Designing a minibinder for a Streptomyces DUF1877 protein

A tyrosine, flanked by oily side chains and charged neighbours, marks the binding site on our target, a DUF1877 domain-containing protein from Streptomyces. All structures and binding outcomes here are computed, not measured.

Target sequence: MSMYFHLRAVPPPALRNSANWMRRLFEDDWNAVRERIGRHREEVLDRSYLDHDLLYAGAPVVLGGRPVNHPVPDNPPFLMLTAAQVGRVAAFLASADFEELWQPAREELLPEQLDGDLEDELHTVFAATHRDLTAFYSRTAAYGDAVVKCLLR

Starting binder: NREVDALFFQDYRGLRRAVRRYLRTGDLARLRRTSARLFERYGRLISAALAGDPAARAASLQRLDTIEQHFNAYVDELARERQ

Folding the sequences together gives this model.
Amino acid sequence: MSMYFHLRAVPPPALRNSANWMRRLFEDDWNAVRERIGRHREEVLDRSYLDHDLLYAGAPVVLGGRPVNHPVPDNPPFLMLTAAQVGRVAAFLASADFEELWQPAREELLPEQLDGDLEDELHTVFAATHRDLTAFYSRTAAYGDAVVKCLLR
Amino acid sequence: NREVDALFFQDYRGLRRAVRRYLRTGDLARLRRTSARLFERYGRLISAALAGDPAARAASLQRLDTIEQHFNAYVDELARERQ
Repeated sequence: MSMYFHLRAVPPPALRNSANWMRRLFEDDWNAVRERIGRHREEVLDRSYLDHDLLYAGAPVVLGGRPVNHPVPDNPPFLMLTAAQVGRVAAFLASADFEELWQPAREELLPEQLDGDLEDELHTVFAATHRDLTAFYSRTAAYGDAVVKCLLR
Repeated sequence: NREVDALFFQDYRGLRRAVRRYLRTGDLARLRRTSARLFERYGRLISAALAGDPAARAASLQRLDTIEQHFNAYVDELARERQ
């Protein structure tokens, strides 16, 4: 129904906080988060985030990072990137050519019986998401922040 | 590890094909068996390809486990929507 993959910028010391602190980071409203850590910067992907992950050839743009067990059973772990890792992801995205990432991934994402309207629609969505991720990581790296990632169901 | 990478892309296409079959048929048990088999196969390939580098092997297997947990969450959501 509605599942979203969230990436949230945090001050680097927040990576040492508990799994329950991480859960609250994503459950609390925007104002409570801003009061607690002084910022609220996020990127959000819909349930197709696994398809988006495929573009980045193992770089930790979408998935990747150090896992922390989620307190709720059967939820995937939180994933954490240090500020240094965020800087490397930002540099990777800044130098990347989207079409070079897209071409290999499209071969794996599209059905064997290709619909030209579907391909154009997917290309548009993936290009827009790539631009948004690039901007998120660029800004987050500029602030010297880390990133915590979580699937919200 | 070109061979391992090539098999990963084949398994991803296999996962997508399994999901499409489930959406047509409603056979959730088949989807879960197929995906488990694909993840187990890729885990064995990673283990063999990185047998000489235990740290890299552990990191790759952990990433695979993370992908599997996210795929299972996606399958759970699809099953919920169908009910």

The 83-residue binder meets the target with its first and third helices. Each mutant is made from the best design so far, and its substitutions carry forward only if predicted binding improves.

Binder Glu81, on helix 3, forms a salt bridge with target Arg47. How does Glu81Met affect affinity?

Prediction: Affinity falls sharply. Methionine only grazes Arg47, and binder Phe9 loses target Glu108. Either loss may contribute.

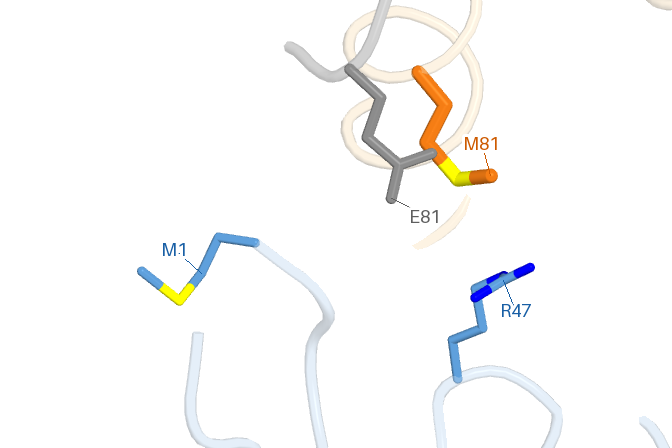
Glu81Met beside target Met1 and Arg47, with the old side chain gray, the new one orange and target residues blue. The close-ups each come from a single predicted structure, whose polar contacts are dashed; a bond that most other predictions lack is treated as absent in the text.

Binder Tyr74, on helix 3, rests against target Arg47. True or false: Tyr74Phe weakens binding?

Prediction: True, it becomes weaker. Phenylalanine keeps Arg47 and adds target Met3, so the contacts leave the decline unexplained.

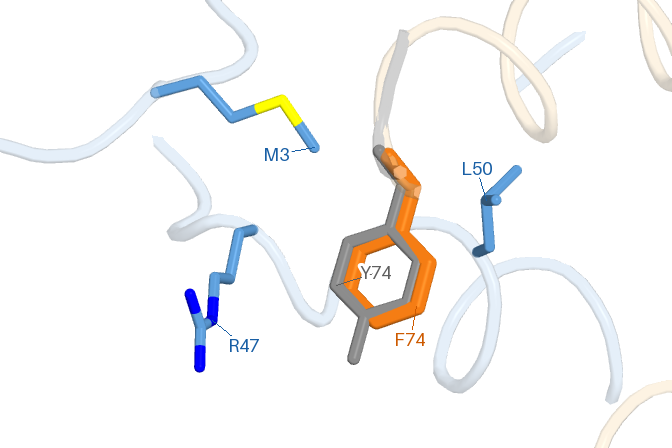
Tyr74Phe with target Met3, Arg47 and Leu50.

Binder His70, on helix 3, sits among target Phe5, Tyr49, Leu50, Leu63 and Pro76, hydrogen bonding to Tyr49. What's the verdict on His70Phe?

Prediction: Favourable. Binding improves, making this the best design so far. The ring leaves Leu50 but adds target Pro77, Leu79 and Leu151, while its backbone bonds to Tyr49. This oily pocket probably prefers phenylalanine to the more polar histidine.

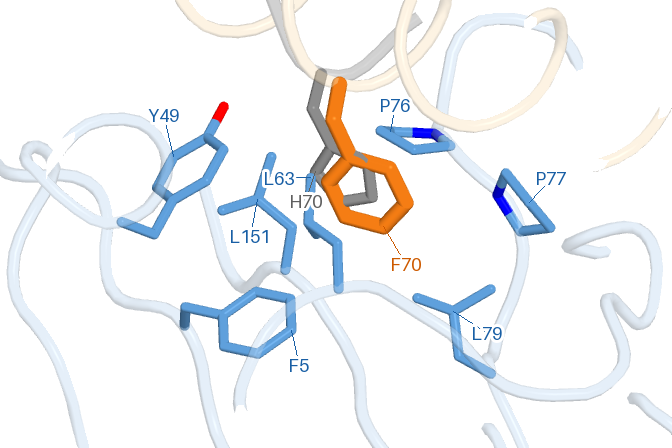
His70Phe among target Phe5, Tyr49, Pro77, Leu79 and Leu151.

Binder Phe70 now fills that pocket, Glu81 pairs with target Arg47, and Gln10, on helix 1, has no steady partner. Which binds more strongly, Gln10His/Phe70Tyr/Glu81Gly or the best design so far?

Prediction: Neither; they look equivalent. Tyr70 keeps the pocket contacts and bonds to target Pro77's backbone, while His10 and Gly81 make no lasting contact. The new bond might offset the lost salt bridge, but the effects cannot be separated.

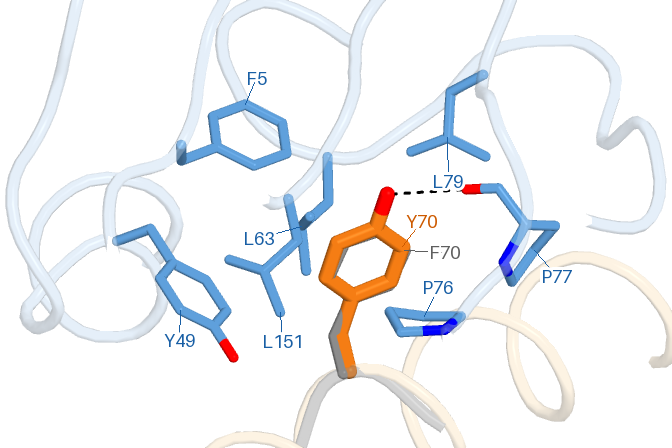
Phe70Tyr among target Tyr49, Pro77 and Leu79.

Does Glu81Tyr, replacing the binder's acidic partner for target Arg47, strengthen its hold?

Prediction: No, binding gets weaker. Tyrosine lies against target Met1 instead. Both single substitutions here suggest that the salt bridge helps, although the glycine-containing mutant manages without it.

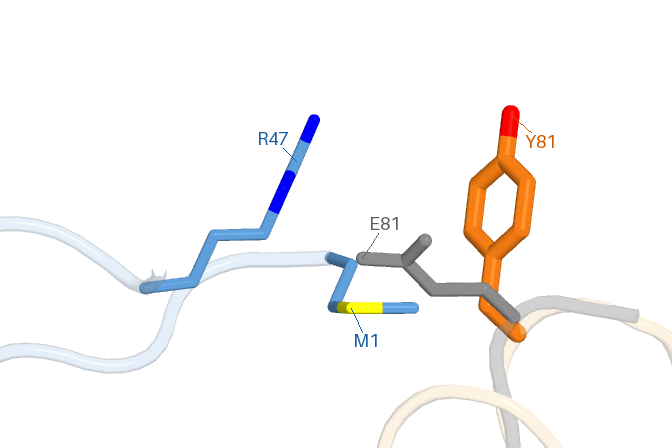
Glu81Tyr with target Met1 and Arg47.

Binder Arg16, on helix 1, pairs with the target's Asp51, bonds to its Glu108 backbone and touches its Leu109. Does Arg16Trp favour binding or disfavour it?

Prediction: It strongly disfavours it. Tryptophan trades those interactions for packing against target Leu50 and Asp51, probably a poor exchange for positive charge in this acidic region.

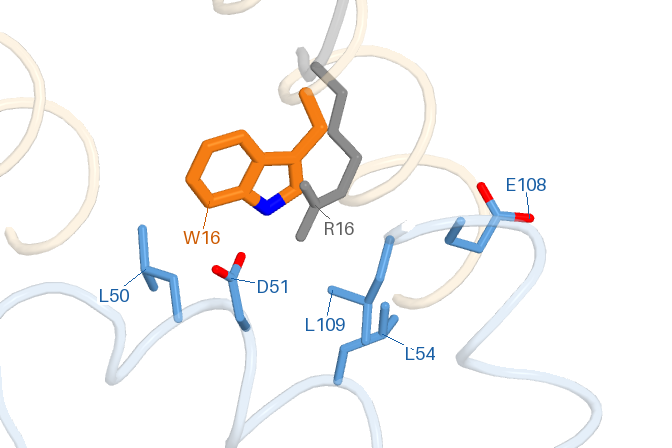
Arg16Trp with target Leu50, Asp51, Glu108 and Leu109.

On binder helix 3, Phe70 occupies the pocket, while Ile67 and Leu78 skim target Leu63 and Arg47, respectively. What does Ile67Leu/Phe70Pro/Leu78Ile do to affinity?

Prediction: Affinity drops steeply, and no reliable bound arrangement emerges. Proline removes the ring and may distort the helix, though it cannot be blamed alone.

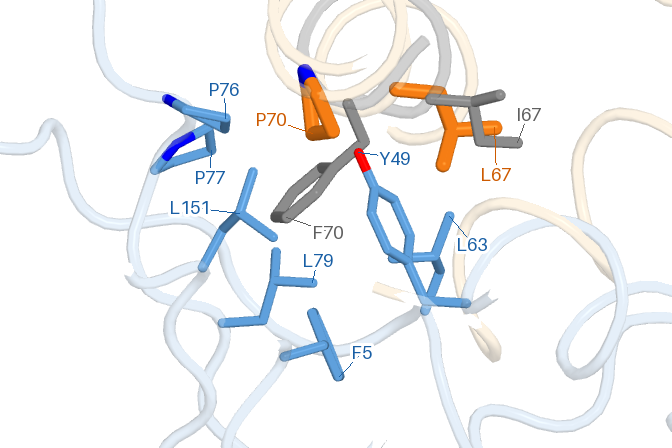
Phe70Pro and Ile67Leu, overlaid on the earlier pose, near target Tyr49 and Leu63.

Binder Tyr12, on helix 1, leans on target Leu54. True or false: Tyr12Phe makes a weaker binder?

Prediction: False; binding barely shifts. Phe12 has no steady contact and binder Arg16 loses some of its own, while binder Phe9 gains target Ala57. The hydroxyl seems dispensable.

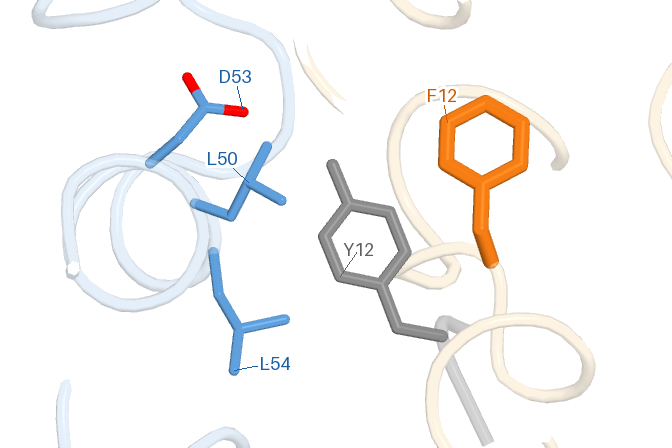
Tyr12Phe with target Leu50, Asp53 and Leu54.

Along helix 3 from the pocket-bound Phe70, binder Ala73 touches target Pro76 and binder Arg80 touches target Met1. What's the verdict on Phe70Trp/Ala73Trp/Arg80Leu?

Prediction: Unfavourable, with much weaker binding. The binder cannot be placed with confidence. Two tryptophans may overcrowd the site.

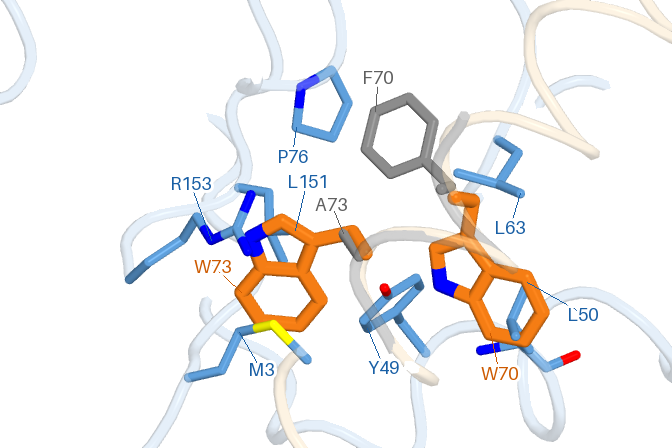
Phe70Trp and Ala73Trp, overlaid on the earlier pose, near target Tyr49, Pro76 and Leu151.

Binder Arg13 and Arg16, on helix 1, form salt bridges with target Glu108 and Asp51, and binder Ala73 meets target Pro76. Which binds more strongly, Arg13Lys/Arg16Tyr/Ala73Val or the best design so far?

Prediction: The best design so far, by a wide margin. Lys13 still touches Glu108, Tyr16 hydrogen bonds to target Leu50 and Asp51, and Val73 adds target Leu151 and Arg153. Both salt bridges disappear, however, which may outweigh these gains.

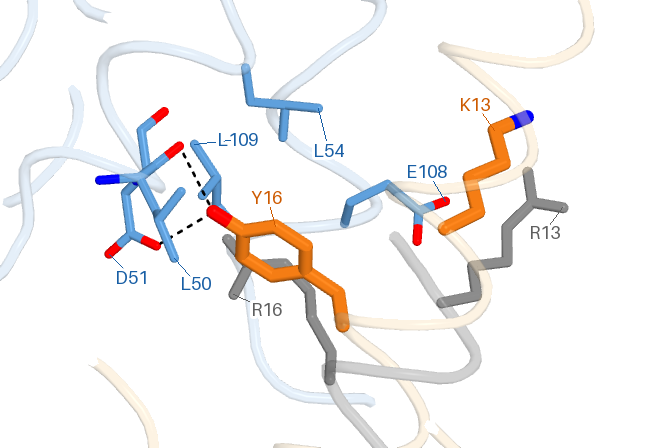
Arg16Tyr and Arg13Lys with target Leu50, Asp51 and Glu108.

On binder helix 3, Gln69 touches target Pro76 and Pro77, Phe71 target Leu50, and Ala73 target Pro76. Does Gln69Phe/Phe71Leu/Ala73Pro strengthen the hold?

Prediction: No, binding gets far weaker. Phe69 keeps only Pro77, Leu71 scarcely reaches Leu50, and Pro73 shifts to target Leu151. Lost packing and a proline within the helix are both plausible causes.

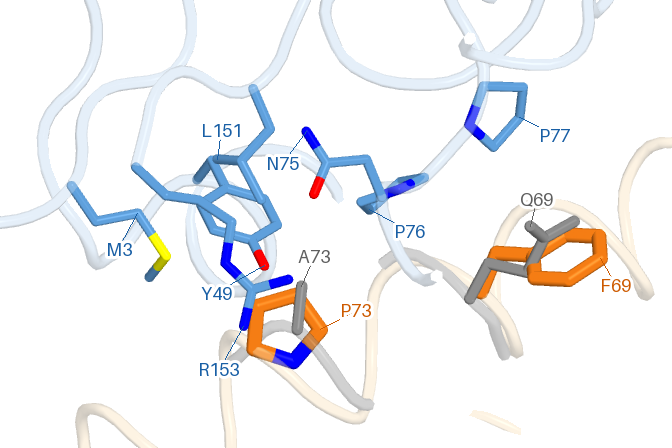
Ala73Pro and Gln69Phe with target Pro76, Pro77 and Leu151.

Return to binder Arg16, which links target Asp51, Glu108 and Leu109. Does Arg16Pro favour binding or disfavour it?

Prediction: It disfavours it. Proline touches only Glu108. As with tryptophan and tyrosine, the salt bridge vanishes, again suggesting that charge matters here.

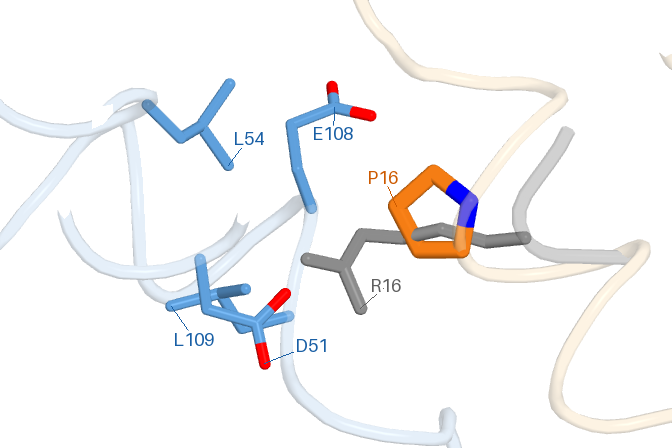
Arg16Pro with target Asp51, Glu108 and Leu109.

On binder helix 3, Arg63 bonds to the backbone of target Gly58 and Leu63, Ala73 meets target Pro76, and Asp76 pairs with target Arg153. How does Arg63His/Ala73Ile/Asp76Ser affect affinity?

Prediction: Affinity decreases greatly. His63 merely brushes target Gly64 and Ser76 has no steady partner, though Ile73 adds target Leu151. The lost polar interactions may cost more than that packing returns.

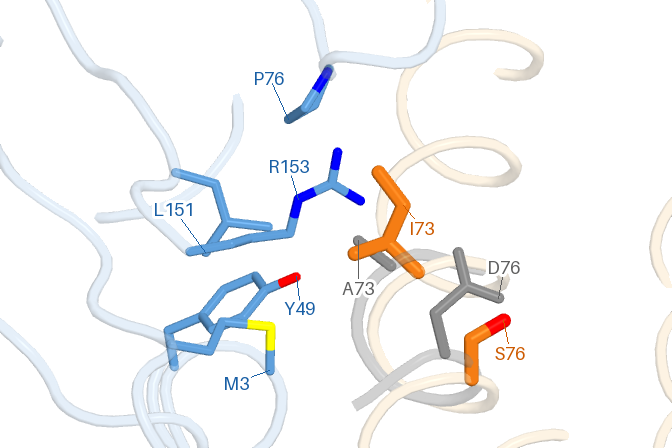
Ala73Ile and Asp76Ser with target Pro76, Leu151 and Arg153.

Binder Tyr74 now lies against target Arg47 and Leu50, its backbone bonded to target Tyr49. True or false: Tyr74Trp weakens binding?

Prediction: True, it becomes weaker. Tryptophan touches all three plus target Met3, and bonds to Arg47's backbone instead of Tyr49. Since phenylalanine also falls short, tyrosine's particular shape and hydroxyl may suit this spot.

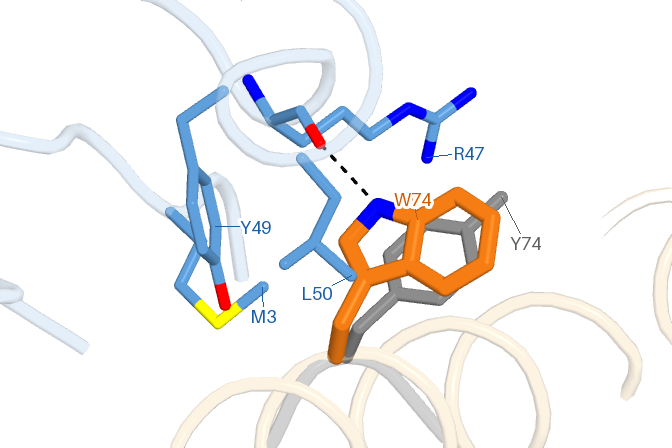
Tyr74Trp with target Met3, Arg47, Tyr49 and Leu50.

Binder Asp76 forms a salt bridge with target Arg153. What's the verdict on Asp76Tyr?

Prediction: Unfavourable, with weaker binding. Tyrosine hardly reaches Arg153, and the missing negative charge is the likely cost.

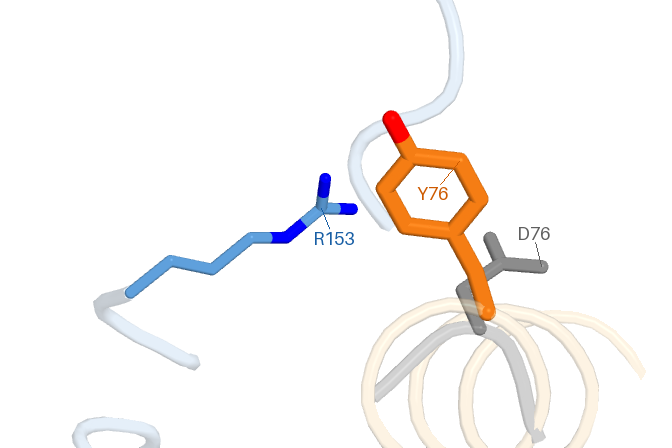
Asp76Tyr with target Arg153.

The binder's terminal Asn1 has no steady partner, its Phe9 on helix 1 grazes target Leu54, and its Thr66 on helix 3 touches target Leu79. Which binds more strongly, Asn1Ser/Phe9Arg/Thr66Ile or the best design so far?

Prediction: The mutant appears stronger and becomes the best design so far. Ser1 stays unengaged, Arg9 settles against Leu54, and Ile66 touches target Pro67 as well as Leu79. Arginine's long chain and the oilier isoleucine may both improve packing, but no substitution is tested alone.

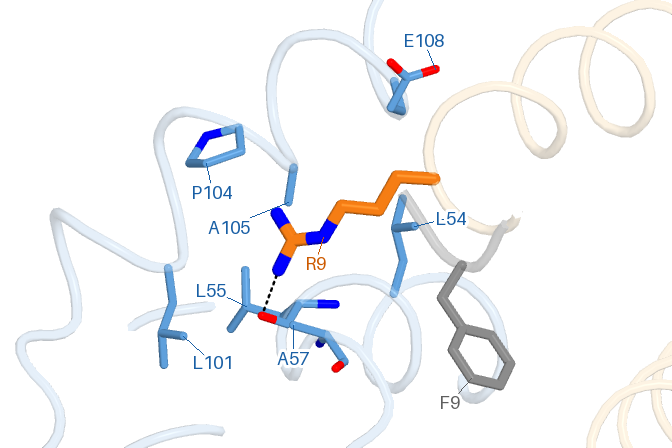
Phe9Arg, with the old binder overlaid on the new pose, near target Leu54, Ala57 and Glu108.

Binder Arg63 now pairs with the target's Asp53, rests on its Gly58 and bonds to its Leu63 backbone. Does Arg63Tyr strengthen the hold?

Prediction: No, binding gets weaker. Tyrosine makes just a hydrogen bond to Asp53, probably too little to replace arginine's charge and backbone contact.

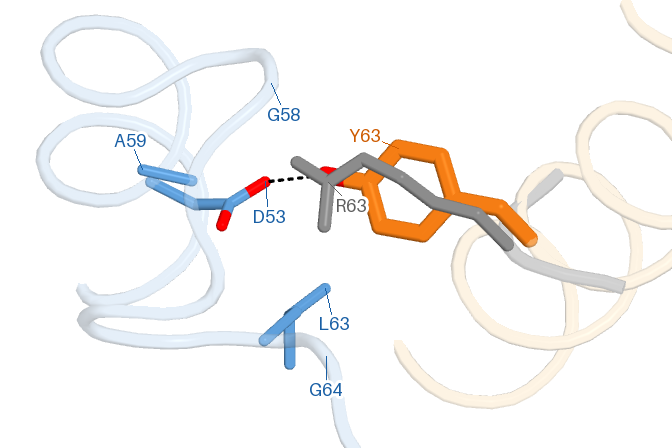
Arg63Tyr with target Asp53, Gly58 and Leu63.

The best design overall carries Asn1Ser/Phe9Arg/Thr66Ile/His70Phe and is predicted to bind far better than the starting binder.

Final binder: SREVDALFRQDYRGLRRAVRRYLRTGDLARLRRTSARLFERYGRLISAALAGDPAARAASLQRLDIIEQFFNAYVDELARERQ

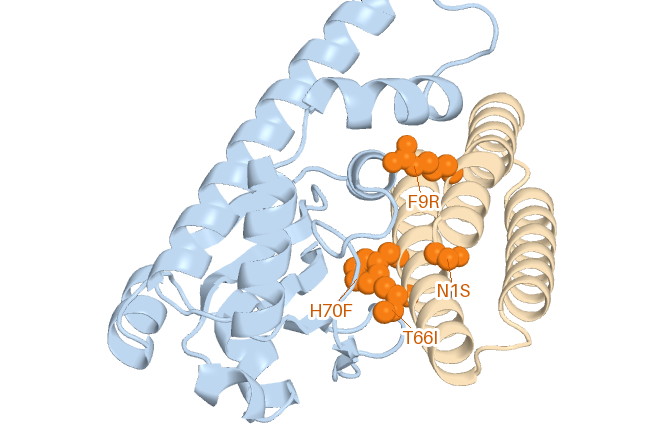
The final complex, with the target pale blue, the binder pale orange and the substituted side chains as orange spheres.

So what does this target want? The predictions favour phenylalanine at binder position 70, in the oily pocket beside target Tyr49, with tyrosine a possible alternative. Nearby, they favour binder Tyr74 over other rings tried. Binder Ile66, Arg9, Phe71 and a small Ala73 also look suitable, though that evidence comes only from combined substitutions.

Around this core, the predictions favour complementary charges: binder Arg16 and Arg63 facing target Asp51 and Asp53, binder Asp76 and Glu81 facing target Arg153 and Arg47, and less certainly binder Arg13 facing target Glu108. They argue against swapping these charges for aromatic rings, putting proline in the contact helices, or crowding tryptophan around the pocket.